Substitutions in a nanobody against a Devosia carrier domain

The target, a carrier domain-containing protein from an unclassified Devosia, has this sequence: MTEAEARRLIVEALHQTARSFNNPVVSARLQAPDGDLELGELELDSLDLVEWSVEIEKRSGAALDTADLAAATRLSDVVKTVMAKAG

The starting nanobody, numbered sequentially along its chain, is: QVQLQESGGGLVQAGGSLRLSCAASGGTFLVREMAWFRQAPGKAREFAAGINTRDGSTDYEDSVKGRFTISRDNAKNTMYLQMNSLKPEDTAVYYCAASKFYIRDRGPEMEIYGYWGKGTQVTVSS

The site on the target combines an acidic stretch (Glu38, Glu41, Glu43, Asp45) with nonpolar helical residues such as Leu39, Leu49 and Ala70. The binder reaches it mainly through CDR3, where Phe101 lies against target leucines and the backbone of Tyr102 hydrogen-bonds to that of target Leu44 and Ser46. From CDR1, Leu30 and Arg32 meet the region around target Gly40. All structures and binding outcomes here are computed, and none is measured. Each trial modifies the best binder so far, the incumbent.

With p.Leu30Val in CDR1 and p.Phe101Leu in CDR3, trial 1 is predicted to bind far more weakly than the incumbent. Leu30 rests on target Glu38, Gly40 and Glu41, and Phe101 on target Leu39, Leu44 and Leu49. The variant cannot be placed reliably. Both replacements are smaller, so lost packing is plausible at either position.

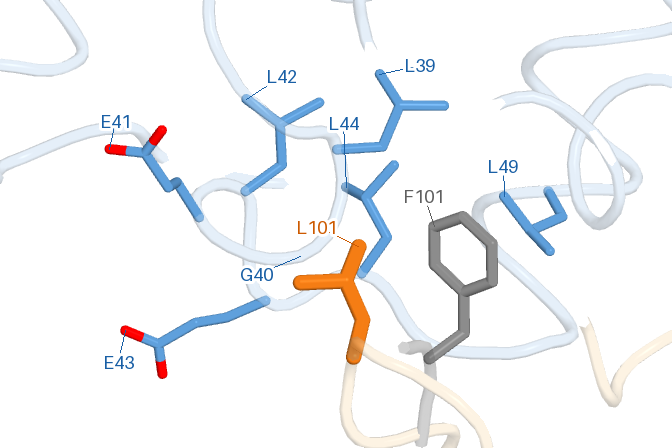
The p.Phe101Leu variant is overlaid on the earlier pose near target Leu39, Leu44 and Leu49, with the old side chain gray, the new one orange and target residues blue. In every panel, a dashed line is a polar contact in that particular model; the text goes by what most predictions agree on, which may be fewer bonds.

Trial 2 combines p.Lys100Val, p.Arg104Lys, p.Glu111Leu and p.Ile112Met in CDR3, and the predicted outcome is no real change in binding. Val100 touches target Gly40 but gives up the lysine's packing on Leu39 and its hydrogen bonds to the Ala70 and Ala72 backbone. Lys104 keeps the salt bridge to target Asp45 while leaving Leu47. Leu111 still meets target Ala67, and Met112 target Ser46 and Leu49. These positions seem to have some latitude.

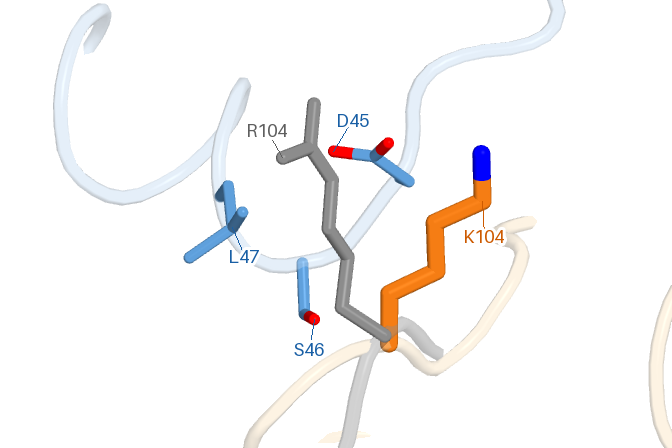
The p.Arg104Lys substitution is shown beside target Asp45, Ser46 and Leu47.

With p.Tyr102Leu and p.Arg104Gly in trial 3, the modelled engagement is far worse than the incumbent's. Tyr102 lies across target Glu43 and Asp45, while Arg104 pairs with Asp45 and touches Leu47. No dependable pose emerges. Removing the ring and introducing a flexible glycine may loosen the segment that bonds to the target's backbone.

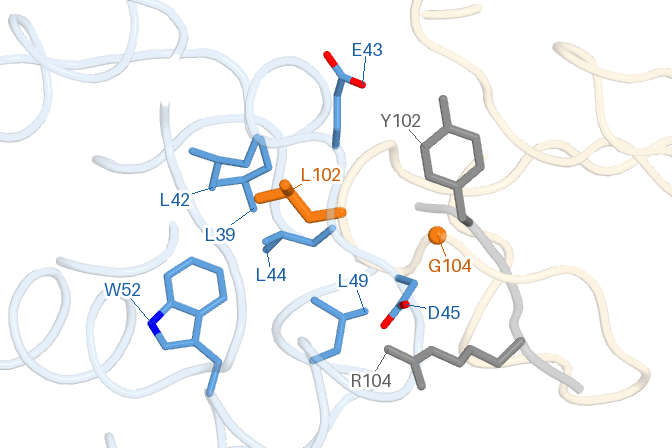
The p.Tyr102Leu and p.Arg104Gly variant is overlaid on the earlier pose near target Glu43, Leu44 and Asp45.

For p.Arg32Lys and p.Lys100Arg, trial 4, predicted binding holds steady. Lys32 preserves the hydrogen bond to the target's Gly40 backbone and adds packing on Gly40 and Glu43. Arg100 slips off Gly40 but keeps target Leu39 and the bonds to Ala70 and Ala72. Long, positive donors appear interchangeable here, and the starting design stays.

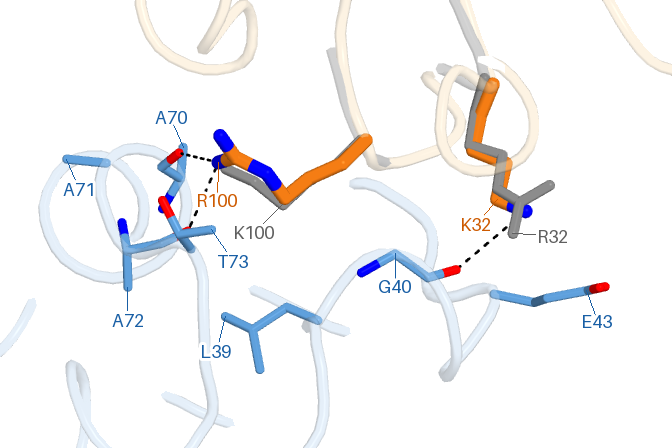
The p.Lys100Arg and p.Arg32Lys substitutions are shown with target Gly40, Glu43, Ala70 and Ala72.

In trial 5, p.Lys100Val, p.Phe101Val, p.Tyr102His and p.Arg104Trp are predicted to make the nanobody bind far worse. Its placement becomes uncertain. Val100 was tolerated in trial 2, which directs suspicion to the other substitutions: valine has little reach toward the target leucines, histidine offers a smaller, more polar ring, and tryptophan cannot form the salt bridge.

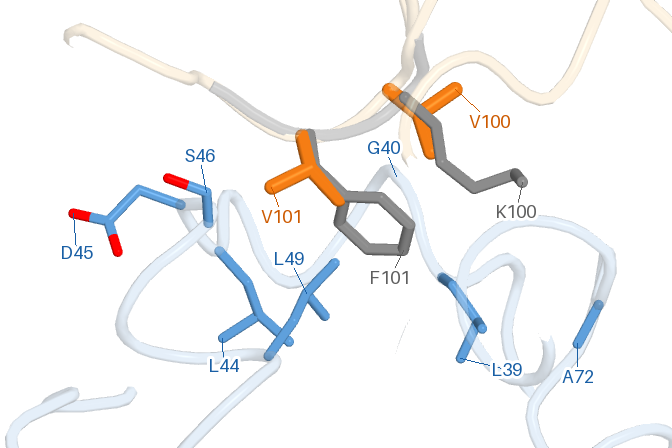
The p.Lys100Val and p.Phe101Val substitutions are overlaid on the earlier pose by target Leu39, Gly40, Leu44 and Leu49.

With p.Arg32Thr and p.Tyr102Ala, trial 6 has weaker computed binding than the incumbent. Thr32 no longer reaches target Gly40, and binder Leu30 loses that contact too. Ala102 retains the backbone bonds and touches target Asp45, but leaves Glu43. The backbone pairing can therefore survive without a ring, though the shorter side chains cover less of the target.

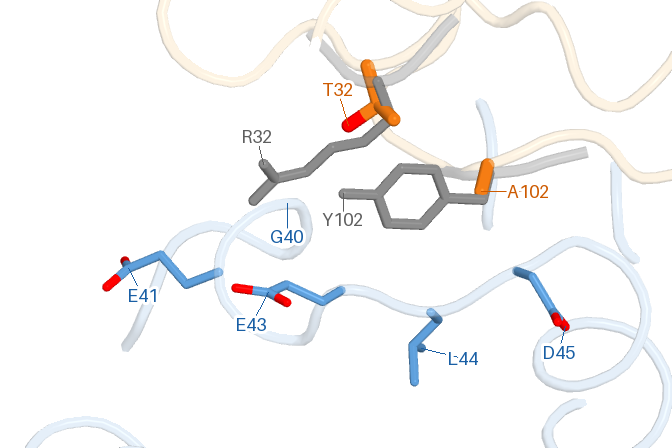
The p.Tyr102Ala and p.Arg32Thr substitutions are shown near target Gly40, Glu43 and Asp45.

Trial 7 brings p.Arg32Thr, p.Tyr102Arg, p.Ile103His and p.Arg104Val, and the expected outcome is a loss of binding. Ile103 only grazes target Ser46, but the other replaced residues supply the Gy40 bond, the ring over Glu43 and the Asp45 salt bridge. The variant's pose is too uncertain to assign a cause, although an arginine at 102, near the target's acids, does not rescue this combination.

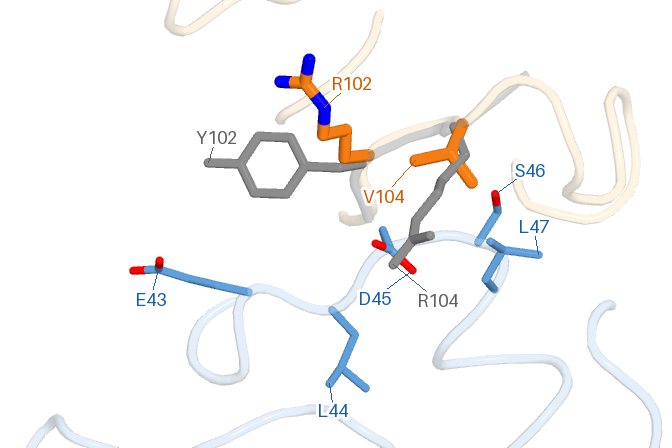
The p.Arg104Val and p.Tyr102Arg substitutions are shown with target Glu43, Asp45 and Leu47.

With p.Tyr102Phe and p.Arg104Leu in trial 8, the target is predicted to be engaged better than by the incumbent. Phe102 keeps the tyrosine's packing and backbone bonds, so the hydroxyl looks dispensable. Leu104 gives up the salt bridge yet still lies against target Asp45 and Leu47, and its backbone still bonds to Ser46. Binder Arg54, in CDR2, gains a salt bridge to target Glu43, while Glu111 leaves target Ala67. Nonpolar cover may suit this stretch, though the substitutions cannot be credited separately. Both are carried forward.

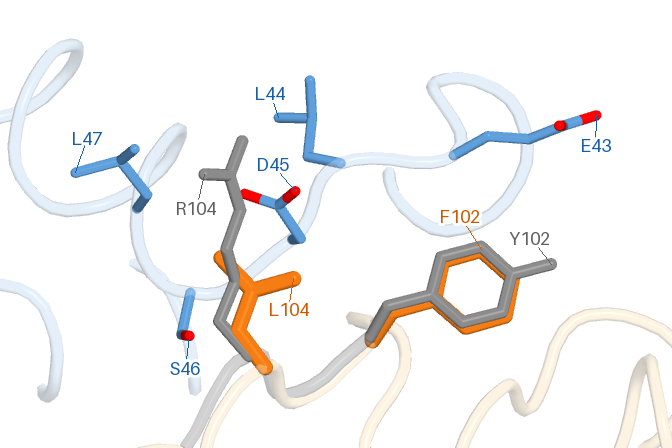
The p.Tyr102Phe and p.Arg104Leu substitutions are shown along target residues Glu43 to Leu47.

For p.Glu109Gln and p.Ile112Leu in CDR3, trial 9, predicted binding is lower. Position 109 has no lasting contact in either form. Leu112 shifts from target Ser46 to Leu49 and Thr66, binder Arg106 meets Ser46, and Glu111 regains target Ala67. Meanwhile Leu104 loses its packing on target Asp45 and its bond to Ser46, which may outweigh those gains.

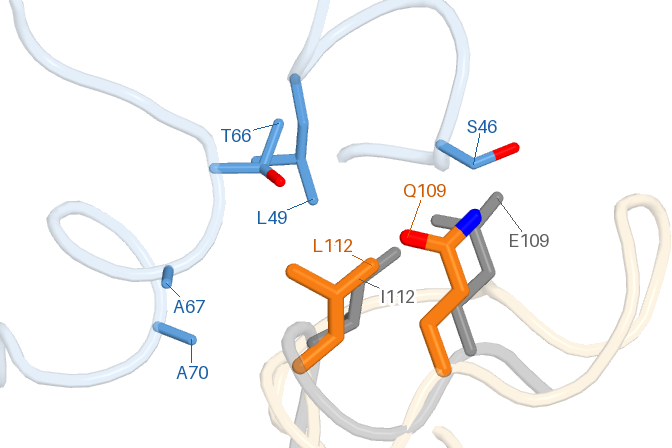
The p.Ile112Leu and p.Glu109Gln substitutions are shown near target Ser46, Leu49 and Thr66.

In trial 10, p.Lys100Gln, p.Arg106Pro, p.Ile112Leu and p.Tyr113Phe, all in CDR3, are predicted to make the nanobody bind better. Where the lysine bonded to target Ala70 and Ala72, the glutamine amide bonds to the backbone of Gly40, Ala72 and Thr73. Leu112 only brushes the target, and positions 106 and 113 make no sustained contact before or after, though proline may stiffen the loop. Binder Tyr115 gains a bond to target Thr73 and Glu111 returns to Ala67, while Leu30 leaves target Glu38. Leu112 also appeared in trial 9, so its own contribution is unclear. The whole set joins the incumbent.

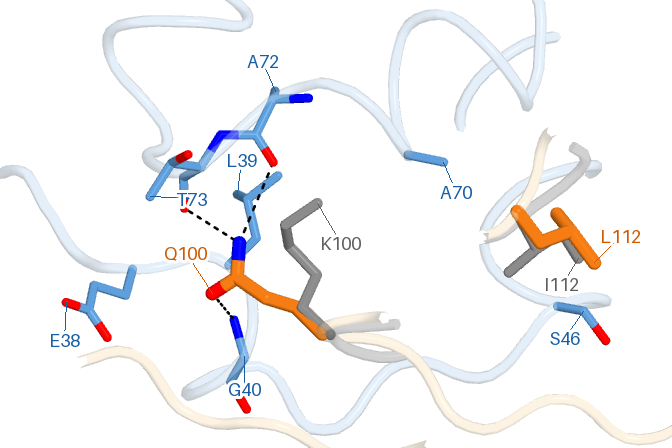
The p.Lys100Gln and p.Ile112Leu substitutions are shown with target Gly40, Ser46, Ala72 and Thr73.

With p.Leu104Ala and p.Leu112Asn, trial 11 is predicted to bind far more weakly than the incumbent. Ala104 keeps the backbone bond to target Ser46 but trades Asp45 for Leu47. Asn112 loses the leucine's light contacts with target Leu49 and Thr66. Binder Phe101 also leaves target Leu69, and Glu111 leaves Ala67. Less nonpolar bulk probably seats the loop less well.

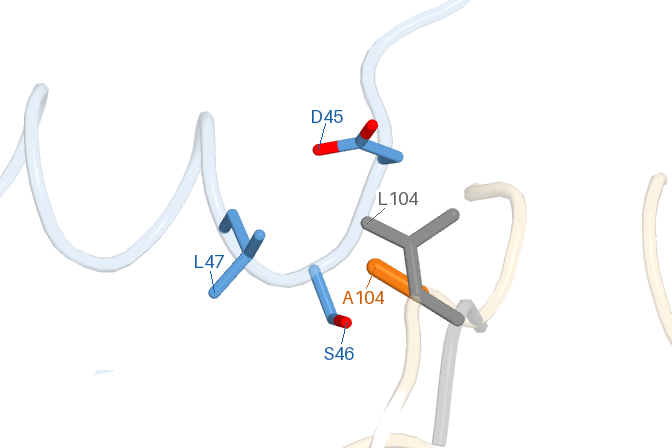
The p.Leu104Ala substitution is shown beside target Asp45, Ser46 and Leu47.

Trial 12 pairs p.Thr28Lys in CDR1 with p.Phe101Trp, and the computed outcome is a large loss of binding. Lys28, like the threonine, just skims target Glu38. Trp101 meets the same target residues as the phenylalanine: Leu39, Leu44, Leu49, Leu69 and Ala70. Only binder Glu111's contact with target Ala67 disappears. The contacts hardly explain the drop, though the larger ring may fit poorly.

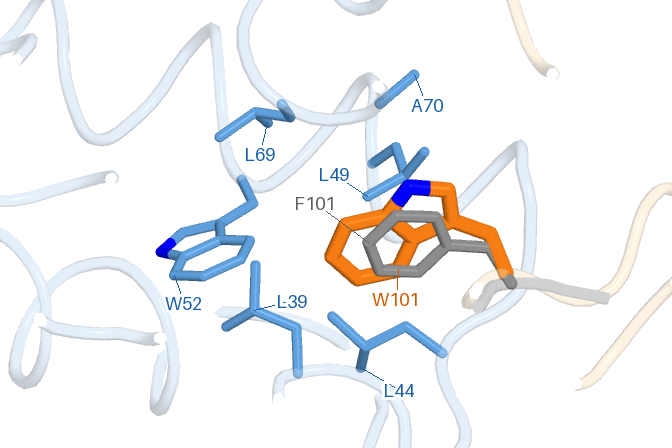
The p.Phe101Trp substitution is shown among target Leu39, Leu44, Leu49, Leu69 and Ala70.

With p.Arg32Phe, p.Arg54Ser, p.Phe101Trp and p.Leu112Ile in trial 13, predicted engagement is far worse than the incumbent's. No reliable pose is found. Phe32 has no side-chain donor for target Gly40, Ser54 removes a positive charge near target Glu43, and Trp101 again enlarges the ring. Any of these could contribute, while Ile112 simply restores the starting residue.

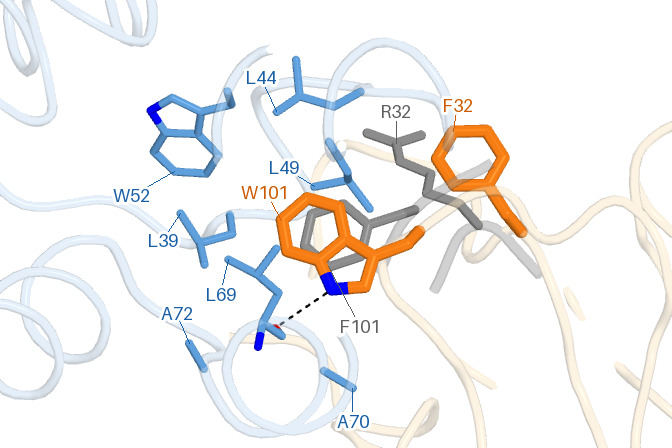
The p.Phe101Trp and p.Arg32Phe substitutions are shown with target Leu39, Leu44 and Leu49.

For p.Phe101Ser and p.Glu111Arg, trial 14, predicted binding is far lower. The model cannot settle on a placement. A small, polar serine would leave the target's leucine cluster uncovered, which seems a likelier cause than reversing the charge beside target Ala67, though neither is tested alone.

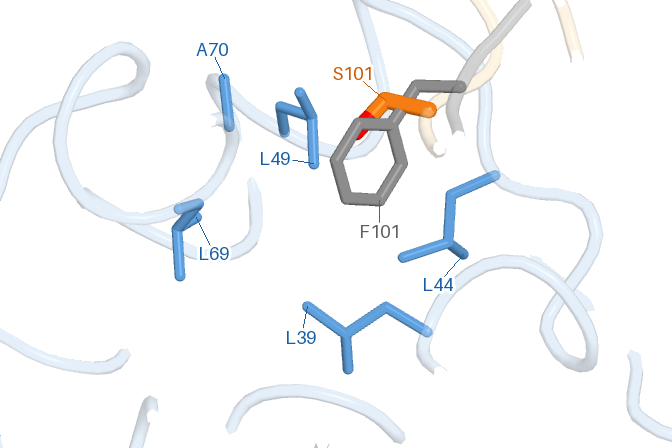
The p.Phe101Ser variant is overlaid on the earlier pose among target Leu39, Leu44, Leu49 and Leu69.

In trial 15, p.Phe29Arg in CDR1 and p.Gly114Ala in CDR3 are predicted to make the nanobody bind far better. Phe29 grazed target Glu38, and Arg29 grazes Glu41. Ala114 still brushes target Ala70, though no longer Ala71. Elsewhere, binder Leu30 regains target Glu38, Glu109 bonds to Ser46 and Leu112 settles on Thr66, while Gln100 loses its bonds to target Ala72 and Thr73, and Phe101 leaves Leu69. Such light direct contacts do not explain the gain. Arginine may complement the acidic surface, and alanine may restrain the loop. Both substitutions are kept.

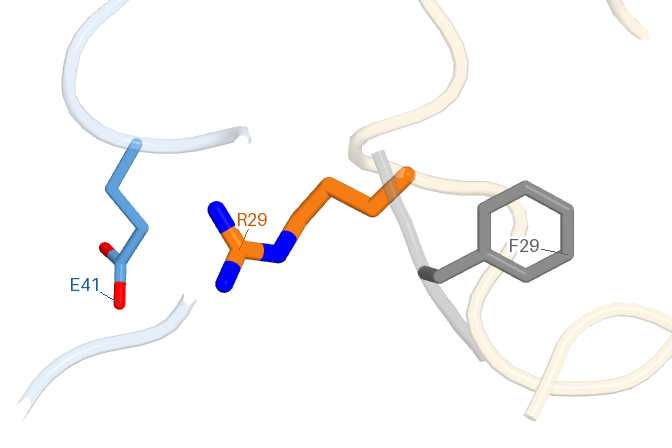
The p.Phe29Arg substitution is shown by target Glu41, with the old binder overlaid on the new pose.

With p.Arg32Lys, p.Phe101Met, p.Phe102Asn and p.Leu104Gln, trial 16 has far weaker predicted binding than the incumbent. Its pose is unresolved. Lys32 was tolerated in trial 4, so the likelier trouble is in CDR3, which loses the rings over the target's leucines and Glu43 and becomes more polar beside target Asp45.

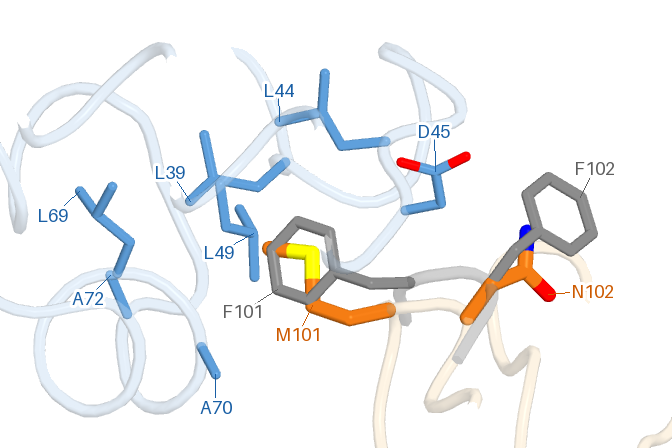
The p.Phe101Met and p.Phe102Asn substitutions are shown near target Leu39, Leu44, Asp45 and Leu49.

Trial 17 makes p.Leu112Lys and p.Ala114Gly, and the predicted outcome is a large loss of binding. Leu112 sits against target Ser46, Thr66 and Ala70, with Ala114 at the edge of Ala70. The variant has no trustworthy pose. A charge against this uncharged patch may be costly, as may the restored flexibility of glycine.

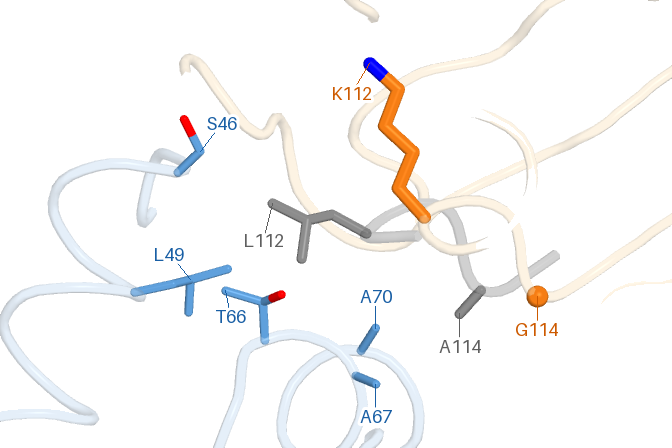
The p.Leu112Lys and p.Ala114Gly substitutions are shown with target Ser46, Thr66 and Ala70.

The best design overall is that of trial 15, which has a confidently modelled interface and is predicted to bind far better than the start. It carries p.Phe29Arg, p.Lys100Gln, p.Tyr102Phe, p.Arg104Leu, p.Arg106Pro, p.Ile112Leu, p.Tyr113Phe and p.Gly114Ala.

Its sequence is: QVQLQESGGGLVQAGGSLRLSCAASGGTRLVREMAWFRQAPGKAREFAAGINTRDGSTDYEDSVKGRFTISRDNAKNTMYLQMNSLKPEDTAVYYCAASQFFILDPGPEMELFAYWGKGTQVTVSS

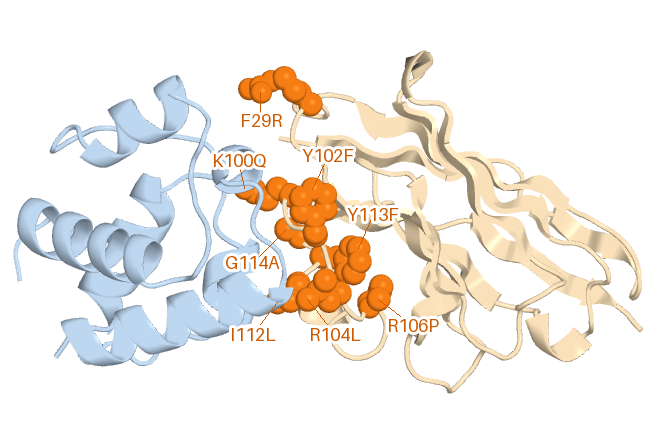
The final complex has the target pale blue and the binder pale orange, with side chains that differ from the start as orange spheres.

The predictions favor a binder with phenylalanine at 101 against target Leu39, Leu44 and Leu49, and an aromatic residue at 102 over Glu43 and Asp45, its backbone paired with Leu44 and Ser46. Binder position 104 suits leucine or a long basic side chain, so its salt bridge appears optional. Position 112 suits a nonpolar chain, while 100 accepts varied chemistry. Around this core, the favored binder keeps Leu30, a long donor at 32 for target Gly40, and Arg54 near target Glu43, with Arg29 and Ala114 as a pair.

The predictions argue against replacing Phe101 with anything tried, larger or smaller, against giving up the six-membered ring at 102, against very short side chains at 32 or 104, and against polar or charged ones at 112. Every trial combines substitutions, so each of these preferences remains an inference.